# Mutating a helical minibinder against a TnsA-like domain

The target was a TnsA endonuclease N-terminal domain-containing protein, of which this sequence may represent a single domain: MPVRKIPKNYRCITGIISAQKAVGEAGYEASLERDFLLLLEFDPDVKAFEVQPLRVNWRDQSGRRRRYTPDCRVEYIDGLRKPTIFEIKFRRSLWADWNKLRQAYRAAVHATAMEGFRFKILTEKEIRTTYLDCVKFLLPFVRRGTDHASKQFILSAIDKVRITSPRELMAGISDNPAENALLLPSLW

Its binding site was a largely helical surface, rich in nonpolar side chains. We started from this 66-residue minibinder: HKKKKEEKFLKYMRLFKLLIAIFAVLAEILIKSGNKDEIIKFYKKFKKELKKIQKKIIKDFNEIFQ

In silico complex, binder last:
């Protein structure tokens, strides 16, 4: 579960995505964080994730208590792969605030290592790629799903004609509307 | 007259829904493979073909309803 709710009117855009892999609410403060959560939902290696999973505490040179909450913890289907704590930041923000962020990140590396987790920082260079465009386009289709009978009918058509394009597949399937209606009821 | 035009439009909508279902199955297969390059290739190809089909449907819709 996330350690806190994200209230409206943060300094960044605040919203929530629908996510099957989320532990608790899949809230985000900025659009780059939203983009990262979409990549996690799409990734077959990801088992579960939790936004704002933990608080890292440390003391600065003056003895003042400081707190840092990483953006996300990710758990993988492969149990031999260590869970990873992610911090999501624009590169410009890293450069502008590095002296401040460096202290928090050093504390995060130590705290996450003590828990047996990895700590990683990701930026728009790793997140906003052609692959993200692909994920944003494909994810609604995958979530929609297809009933088992329709799925098996389509898979059989693919195997029978060695289909290389969606157009060829449609030509092979649409010849029998009554059969299509029995196998693909959501399309009638 | 109107009934025939509506039947043709409904047929196009059913074919479009069928395309979406086919795409969903193919995407699911490719996602399980974990091959990002193949997933990107599929995305680019499908996006291109979907735009062609969408333009054809819009064109036929305009001819039907003027």

The binder's first helix lay against target residues including F137, L138, F141, I154 and M170, with a salt bridge from binder E28 to target K151. Its second helix covered target Y131, D133, C134 and F137. All structures and binding outcomes here were computed, and none was measured. Each round mutated the best design so far and was compared with it, and mutations were carried forward only where noted.

## Round 1: K17L+I20L+K44H

Binder I20 rested on target F141, while binder K44 grazed target T130 and K17 had no stable partner. The K17L+I20L+K44H variant was predicted to bind worse. It could not be placed reliably on the target, so the contacts offered no explanation.

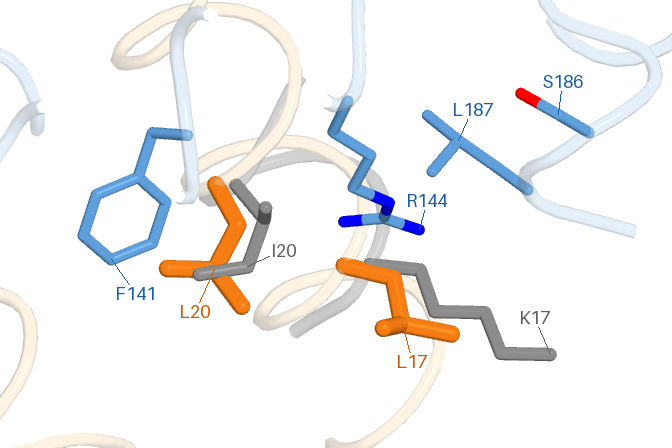
I20L and K17L, superposed on the earlier pose near target F141, R144, S186 and L187, with old side chains gray, new ones orange and target residues blue. Throughout, dashed lines are the polar contacts of just the one model drawn; the text counts only contacts that most of the models share.

## Round 2: I31F

Binder I31 sat against target F42 and V142. With I31F, predicted engagement was comparable to that of the best design so far. The ring kept both partners and reached target Y131, V135 and L138, but binder I22 lost target I173 and binder L50 lost target F137. Those losses may have offset the extra packing.

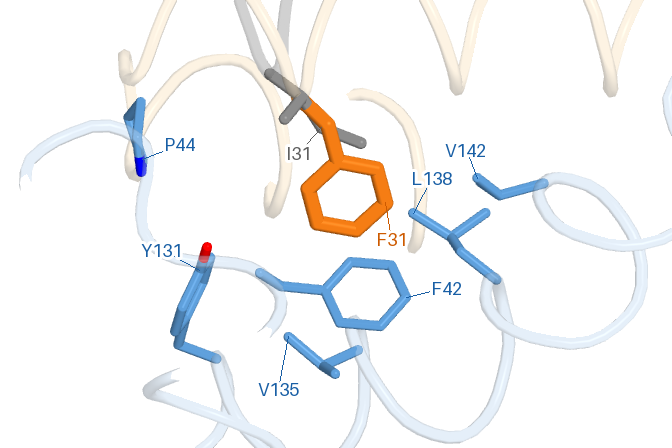
I31F among target F42, Y131, V135, L138 and V142.

## Round 3: I22V+F42M+F46N

Binder I22 nestled among target I154, L169, M170 and I173. Binder F42 touched target L138, and binder F46 met target F137 and F141. Given I22V+F42M+F46N, predicted binding dropped. No dependable pose emerged, so removing this much nonpolar surface at once was only a plausible cause.

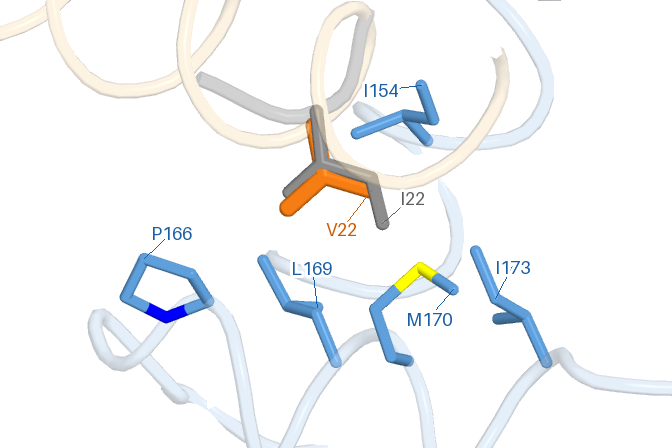
I22V beside target I154, L169, M170 and I173.

## Round 4: K36I

Binder K36 lay against target Y131. For K36I, the interface was predicted to be weaker. The binder's placement became uncertain, leaving no contacts to interpret. Lysine can lay its carbon chain on a ring while keeping its charge in water, which a short, branched isoleucine perhaps could not replace.

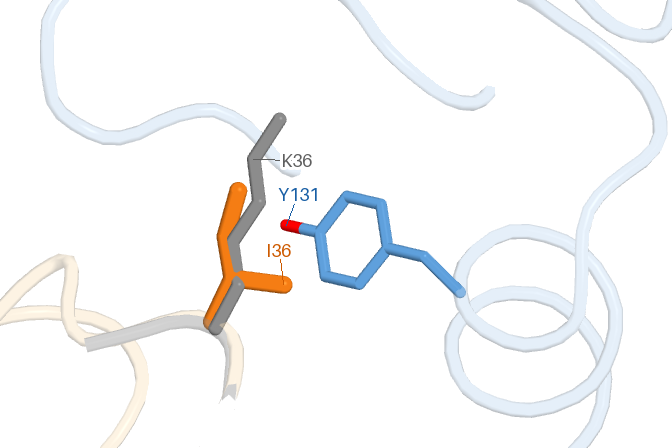
K36I next to target Y131.

## Round 5: I31Q

This round returned to binder I31, the neighbor of target F42 and V142. I31Q greatly improved predicted engagement and was carried forward. Glutamine kept both contacts and added a hydrogen bond to the backbone of target F42. Elsewhere, binder A24 gained target G145 and binder I39 gained target C134. Since the larger phenylalanine had brought no clear benefit, this spot probably rewarded a side chain that could both pack and satisfy a backbone polar group.

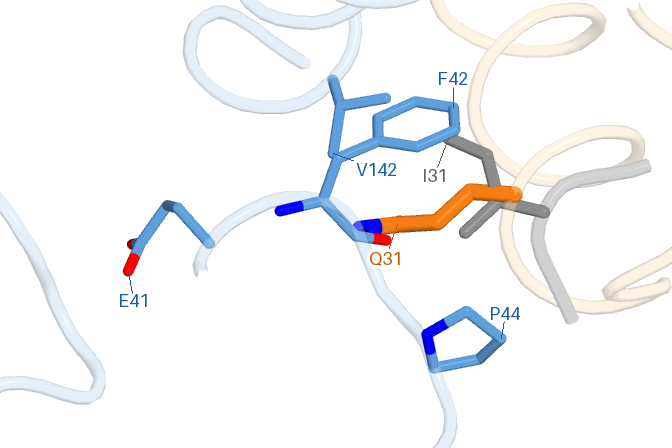
I31Q with target E41, F42, P44 and V142.

## Round 6: I22M+A24P+F42L

Binder I22 still occupied the patch around target L169, binder A24 faced target G145, and binder F42 only brushed target L138 and T164. With I22M+A24P+F42L, computed binding fell. Methionine kept the isoleucine's partners, proline added target F141, and leucine skimmed target I163. However, binder L18, I20 and F46 lost target I173, R144 and F137, respectively. Proline cannot donate a helical backbone hydrogen bond and may have distorted the first helix, though it was not tested alone.

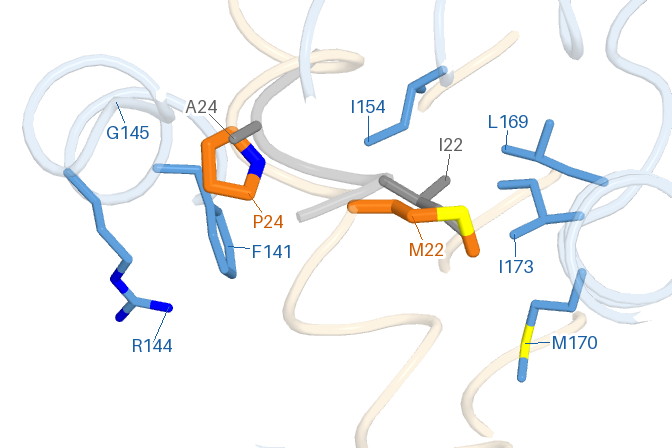
I22M and A24P near target F141, G145, I154, L169 and M170.

## Round 7: F42Y+F46I+I53D

Binder F42 made only glancing contact with target L138 and T164. Binder F46 lay on target F137 and P166, and binder I53 on target L187. The F42Y+F46I+I53D variant was predicted to bind better and became the best design so far.

Binder Y42 hydrogen-bonded to the backbone of target T164 and leaned on P166. Binder I46 kept target F137, D53 formed a salt bridge with target R167, and E49 gained a hydrogen bond to target S165. These polar links likely helped secure the second helix, although no single mutation could be credited.

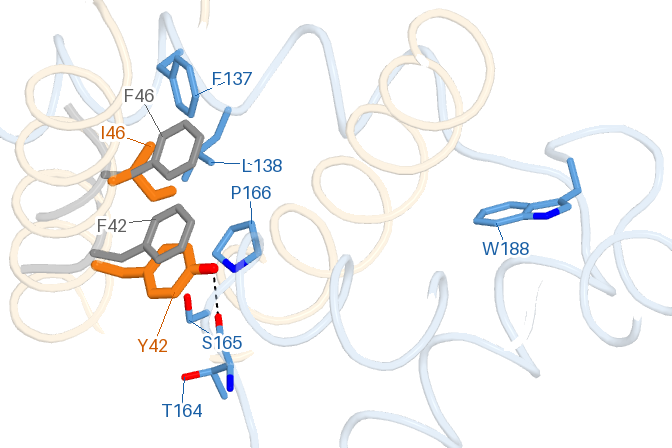
F42Y and F46I near target F137, T164, S165 and P166.

## Round 8: A21R

Binder A21 touched target L187. Predicted engagement with A21R was about the same as before. Arginine retained that contact, reached target T146 and S186, and hydrogen-bonded to the S186 backbone. The cost of ordering a long, charged side chain may have cancelled those gains.

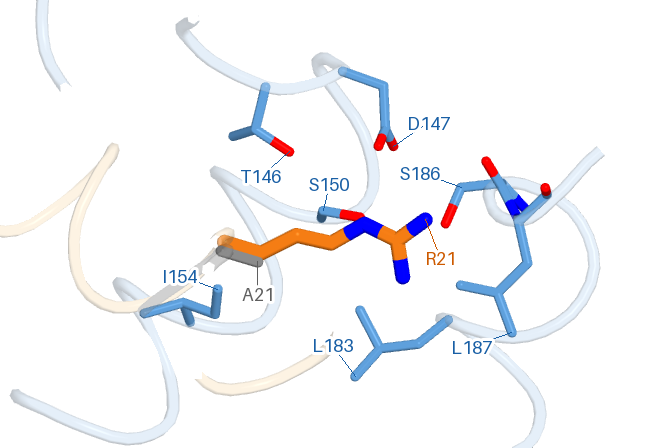
A21R with target T146, S186 and L187.

## Round 9: F23I+I39L+Y43K

Binder F23 contacted target F137, F141 and P166. Binder I39 met target F42, Y131 and C134, and binder Y43 covered target D133, C134 and F137. Given F23I+I39L+Y43K, predicted binding declined. Leucine added target L138, but isoleucine lost target F137 and lysine lost target D133 despite its opposite charge. Binder Q31 also slipped off target V142. Removing both rings may have loosened the fit around target F137.

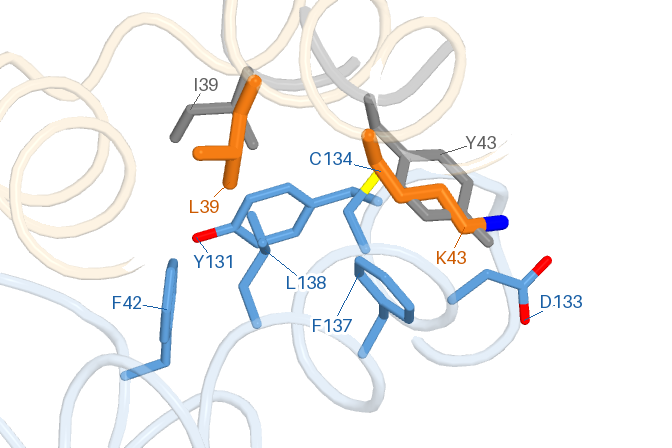
I39L and Y43K near target Y131, D133, C134, F137 and L138.

## Round 10: L19R+A21Q+Y43N

Binder L19 rested on target M170, A21 on target L187, and Y43 across target D133, C134 and F137. The modelled interface of L19R+A21Q+Y43N was weaker. Binder Q21 made a backbone hydrogen bond with target T146, but R19 found no lasting partner and N43 kept only target C134. The salt bridge to target R167 also disappeared. The polar replacements at binder positions 19 and 43 probably gave up useful packing.

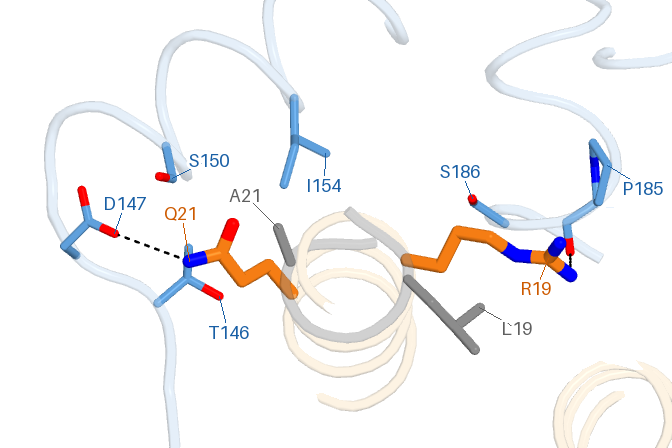
A21Q and L19R, with the old binder superposed on the new pose, near target T146, S150, I154 and S186.

## Round 11: I22L+Q31N+I40M

Binder I22 contacted target I154, P166, L169 and M170, and binder I40 lay on target T130, Y131 and C134. Binder Q31 held the backbone of target F42. I22L+Q31N+I40M sharply reduced predicted engagement, and no trustworthy pose remained. Asparagine is one carbon shorter than glutamine and might have missed the backbone, but either accompanying mutation could also have been responsible.

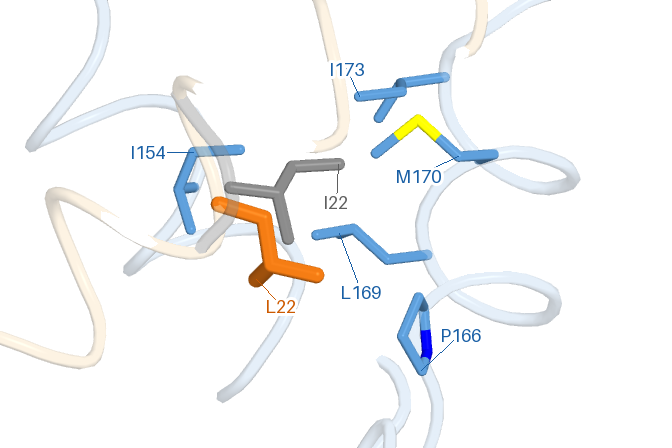
I22L beside target I154, P166, L169 and M170.

## Round 12: L15I+A24I+L30Q

Binder L15, A24 and L30 touched target M170, G145 and L138, respectively. With L15I+A24I+L30Q, predicted binding dropped steeply. The binder shifted, with I15 moving to target L183 and Q30 scarcely reaching target L138. Binder I24 pressed against target F141, G145 and T146. A branched side chain so close to this loop may have displaced the helix, while glutamine was probably a poor partner for a leucine.

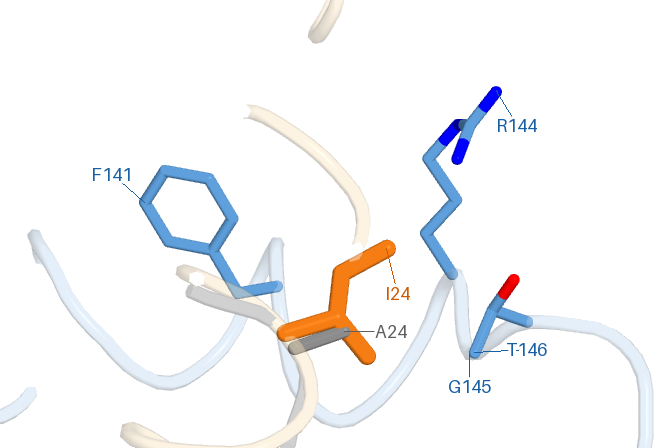
A24I against target F141, R144, G145 and T146.

## Round 13: I22Q+F23N+D53S

Binder I22 and F23 together spanned target F137, F141, I154, P166, L169 and M170, and binder D53 paired with target R167. The I22Q+F23N+D53S variant was predicted to bind about as well as the best design so far.

The pose moved, leaving binder Q22 with only target L169, N23 with only target F141, and S53 without a regular partner. New contacts from binder I20 to target F141 and binder Y42 to target L138 hardly explained this tolerance. It cautioned against calling any of the three old residues essential.

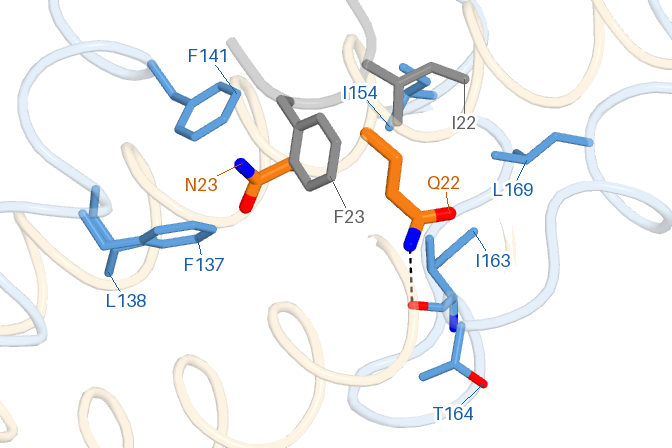
I22Q and F23N near target F137, F141, I154 and L169.

## Round 14: L15Y+A24D+K36Y

Binder L15 lay on target M170, A24 on target G145, and K36 on target Y131. L15Y+A24D+K36Y greatly reduced computed engagement. Both tyrosines added contacts, and binder D24 hydrogen-bonded to target T146. Yet binder L19 and I22 both lost target M170, and L18 lost target I173. The bulkier residues may have levered the first helix away from that nonpolar patch.

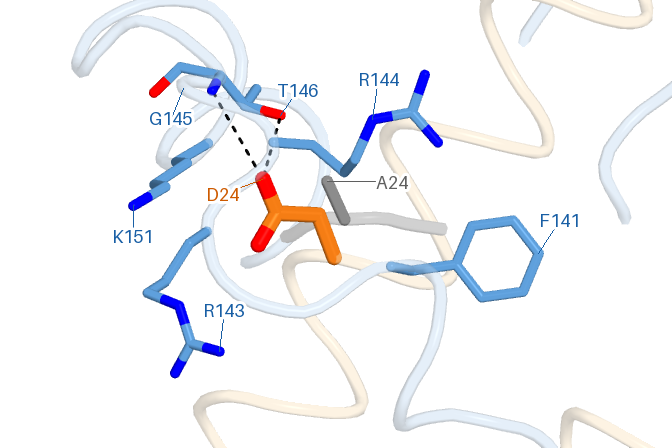
A24D beside target R144, G145 and T146.

## Round 15: F23W+V25F+L30Y

Binder F23 met target F137, F141 and P166, while V25 sat among target K151, I154 and L155, and L30 touched target L138. Given F23W+V25F+L30Y, predicted binding fell heavily. Binder F25 added target T146, but W23 lost target F137 and Y30 made no persistent contact. Binder A24 also left target G145, suggesting that this face could not comfortably take three larger side chains together.

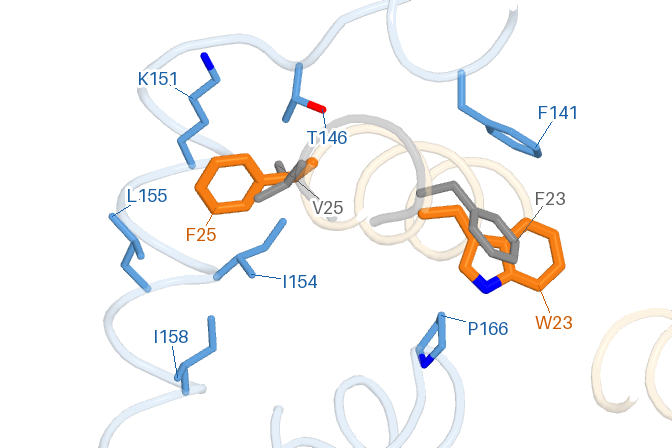
V25F and F23W near target F141, K151, I154, L155 and P166.

## Round 16: L26R+I29Y+I40V

Binder L26 touched target P166, I29 touched target L155, and I40 covered target T130, Y131 and C134. The L26R+I29Y+I40V variant was predicted to bind far worse. Valine preserved its contacts, whereas neither arginine nor tyrosine held on to the target. Binder Y42 also lost its hydrogen bond to target T164. The two first-helix mutations seemed the likelier causes, since each gave up a nonpolar contact.

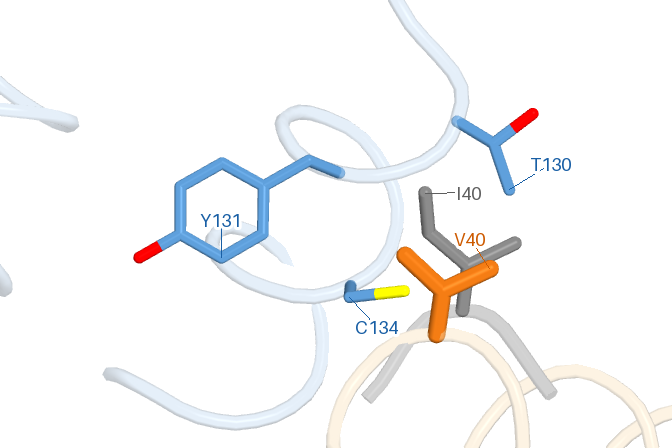
I40V with target T130, Y131 and C134.

## Round 17: K17M+G34L+Y43F

Binder K17 grazed target S186 and L187, and G34, in the binder's loop, brushed target P44. Binder Y43 covered target D133, C134 and F137. Predicted engagement with K17M+G34L+Y43F was much reduced. Methionine remained peripheral, leucine found no stable partner, and phenylalanine traded target D133 for L138. Binder I22 lost target I154, P166 and M170. Glycine permits turns that leucine resists, so the helices may have been repositioned, though the missing tyrosine hydroxyl could also have mattered.

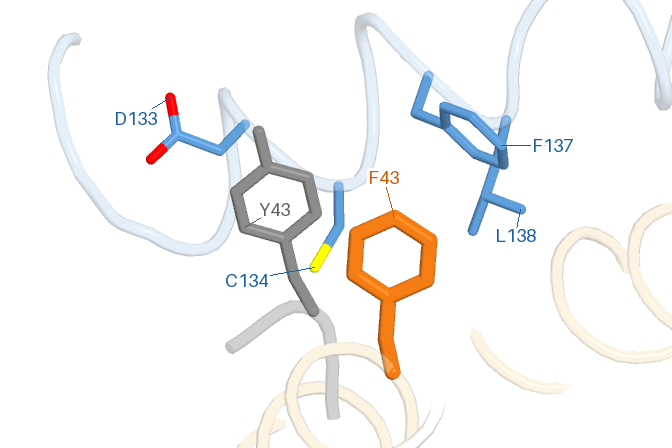
Y43F among target D133, C134, F137 and L138.

## Round 18: F9Y+I46Y+D53I

Binder F9 had no consistent partner, I46 rested on target F137, and D53 paired with target R167. With F9Y+I46Y+D53I, predicted binding rose, and all three mutations were kept.

Binder Y46 lay on target P166 and took over the hydrogen bond to the target T164 backbone from binder Y42. Binder I53 exchanged the salt bridge for packing on target P166, R167 and M170. Binder Y9 only skimmed target K5, but M13 and F16 gained contacts among target I6, P7 and Y10. The broader footprint may have helped, although the individual contributions could not be separated.

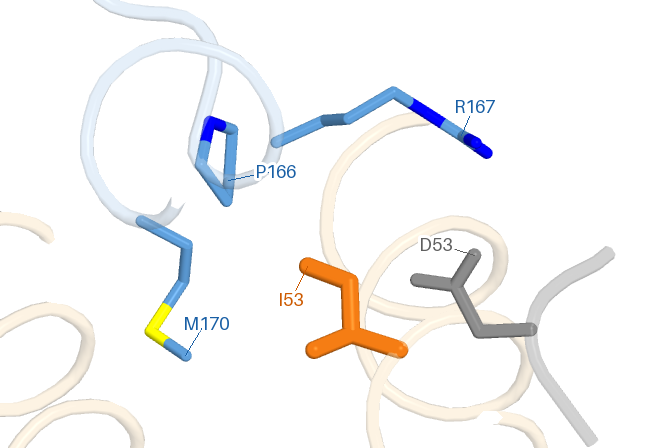
D53I, with the old binder superposed on the new pose, beside target P166, R167 and M170.

## The resulting design

The best design overall came from round 18: HKKKKEEKYLKYMRLFKLLIAIFAVLAEILQKSGNKDEIIKYYKKYKKELKKIQKKIIKDFNEIFQ

It differed from the start by F9Y+I31Q+F42Y+F46Y, position 53 having returned to isoleucine. It was predicted to bind far better than the starting design, with a confidently modelled interface.

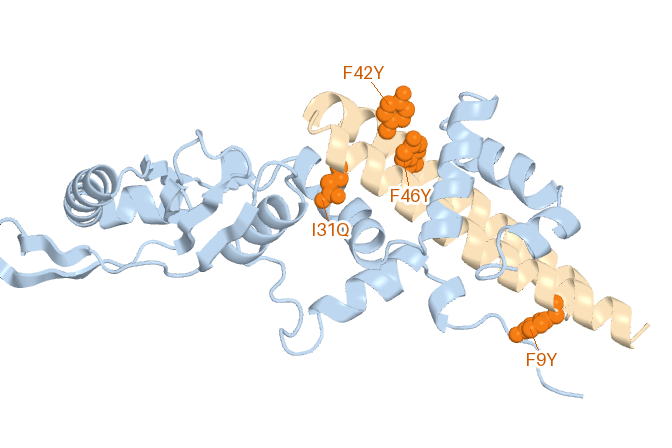
The final complex, with the target pale blue, the binder pale orange and side chains that differ from the start shown as orange spheres.

## What this target wants from a binder

The predictions favored a nonpolar first-helix face with well-placed hydrogen bonds around it. Binder L15, L18, L19, I22, V25, L26 and I29 covered the patch formed by target I154, L155, P166, L169, M170 and I173. Binder F23 and L30 covered target F137, F141 and L138, although positions 22 and 23 tolerated polar residues in one shifted pose.

The clearest preference was for glutamine at binder position 31, reaching the backbone of target F42. Both later improvements placed a tyrosine, at binder position 42 or 46, on the backbone of target T164. Binder position 53 accepted either aspartate or isoleucine beside target R167.

The predictions also favored keeping a small alanine at binder position 24, lysine at 36 and tyrosine at 43, since every variant replacing them fared worse. They argued against bulky or charged substitutions at binder positions 19, 26, 29 and 30, and against replacing the binder's loop glycine. Most of those warnings came from combined mutations and remained tentative. Added contacts alone were a poor guide to predicted binding, especially when they came with losses elsewhere on the interface.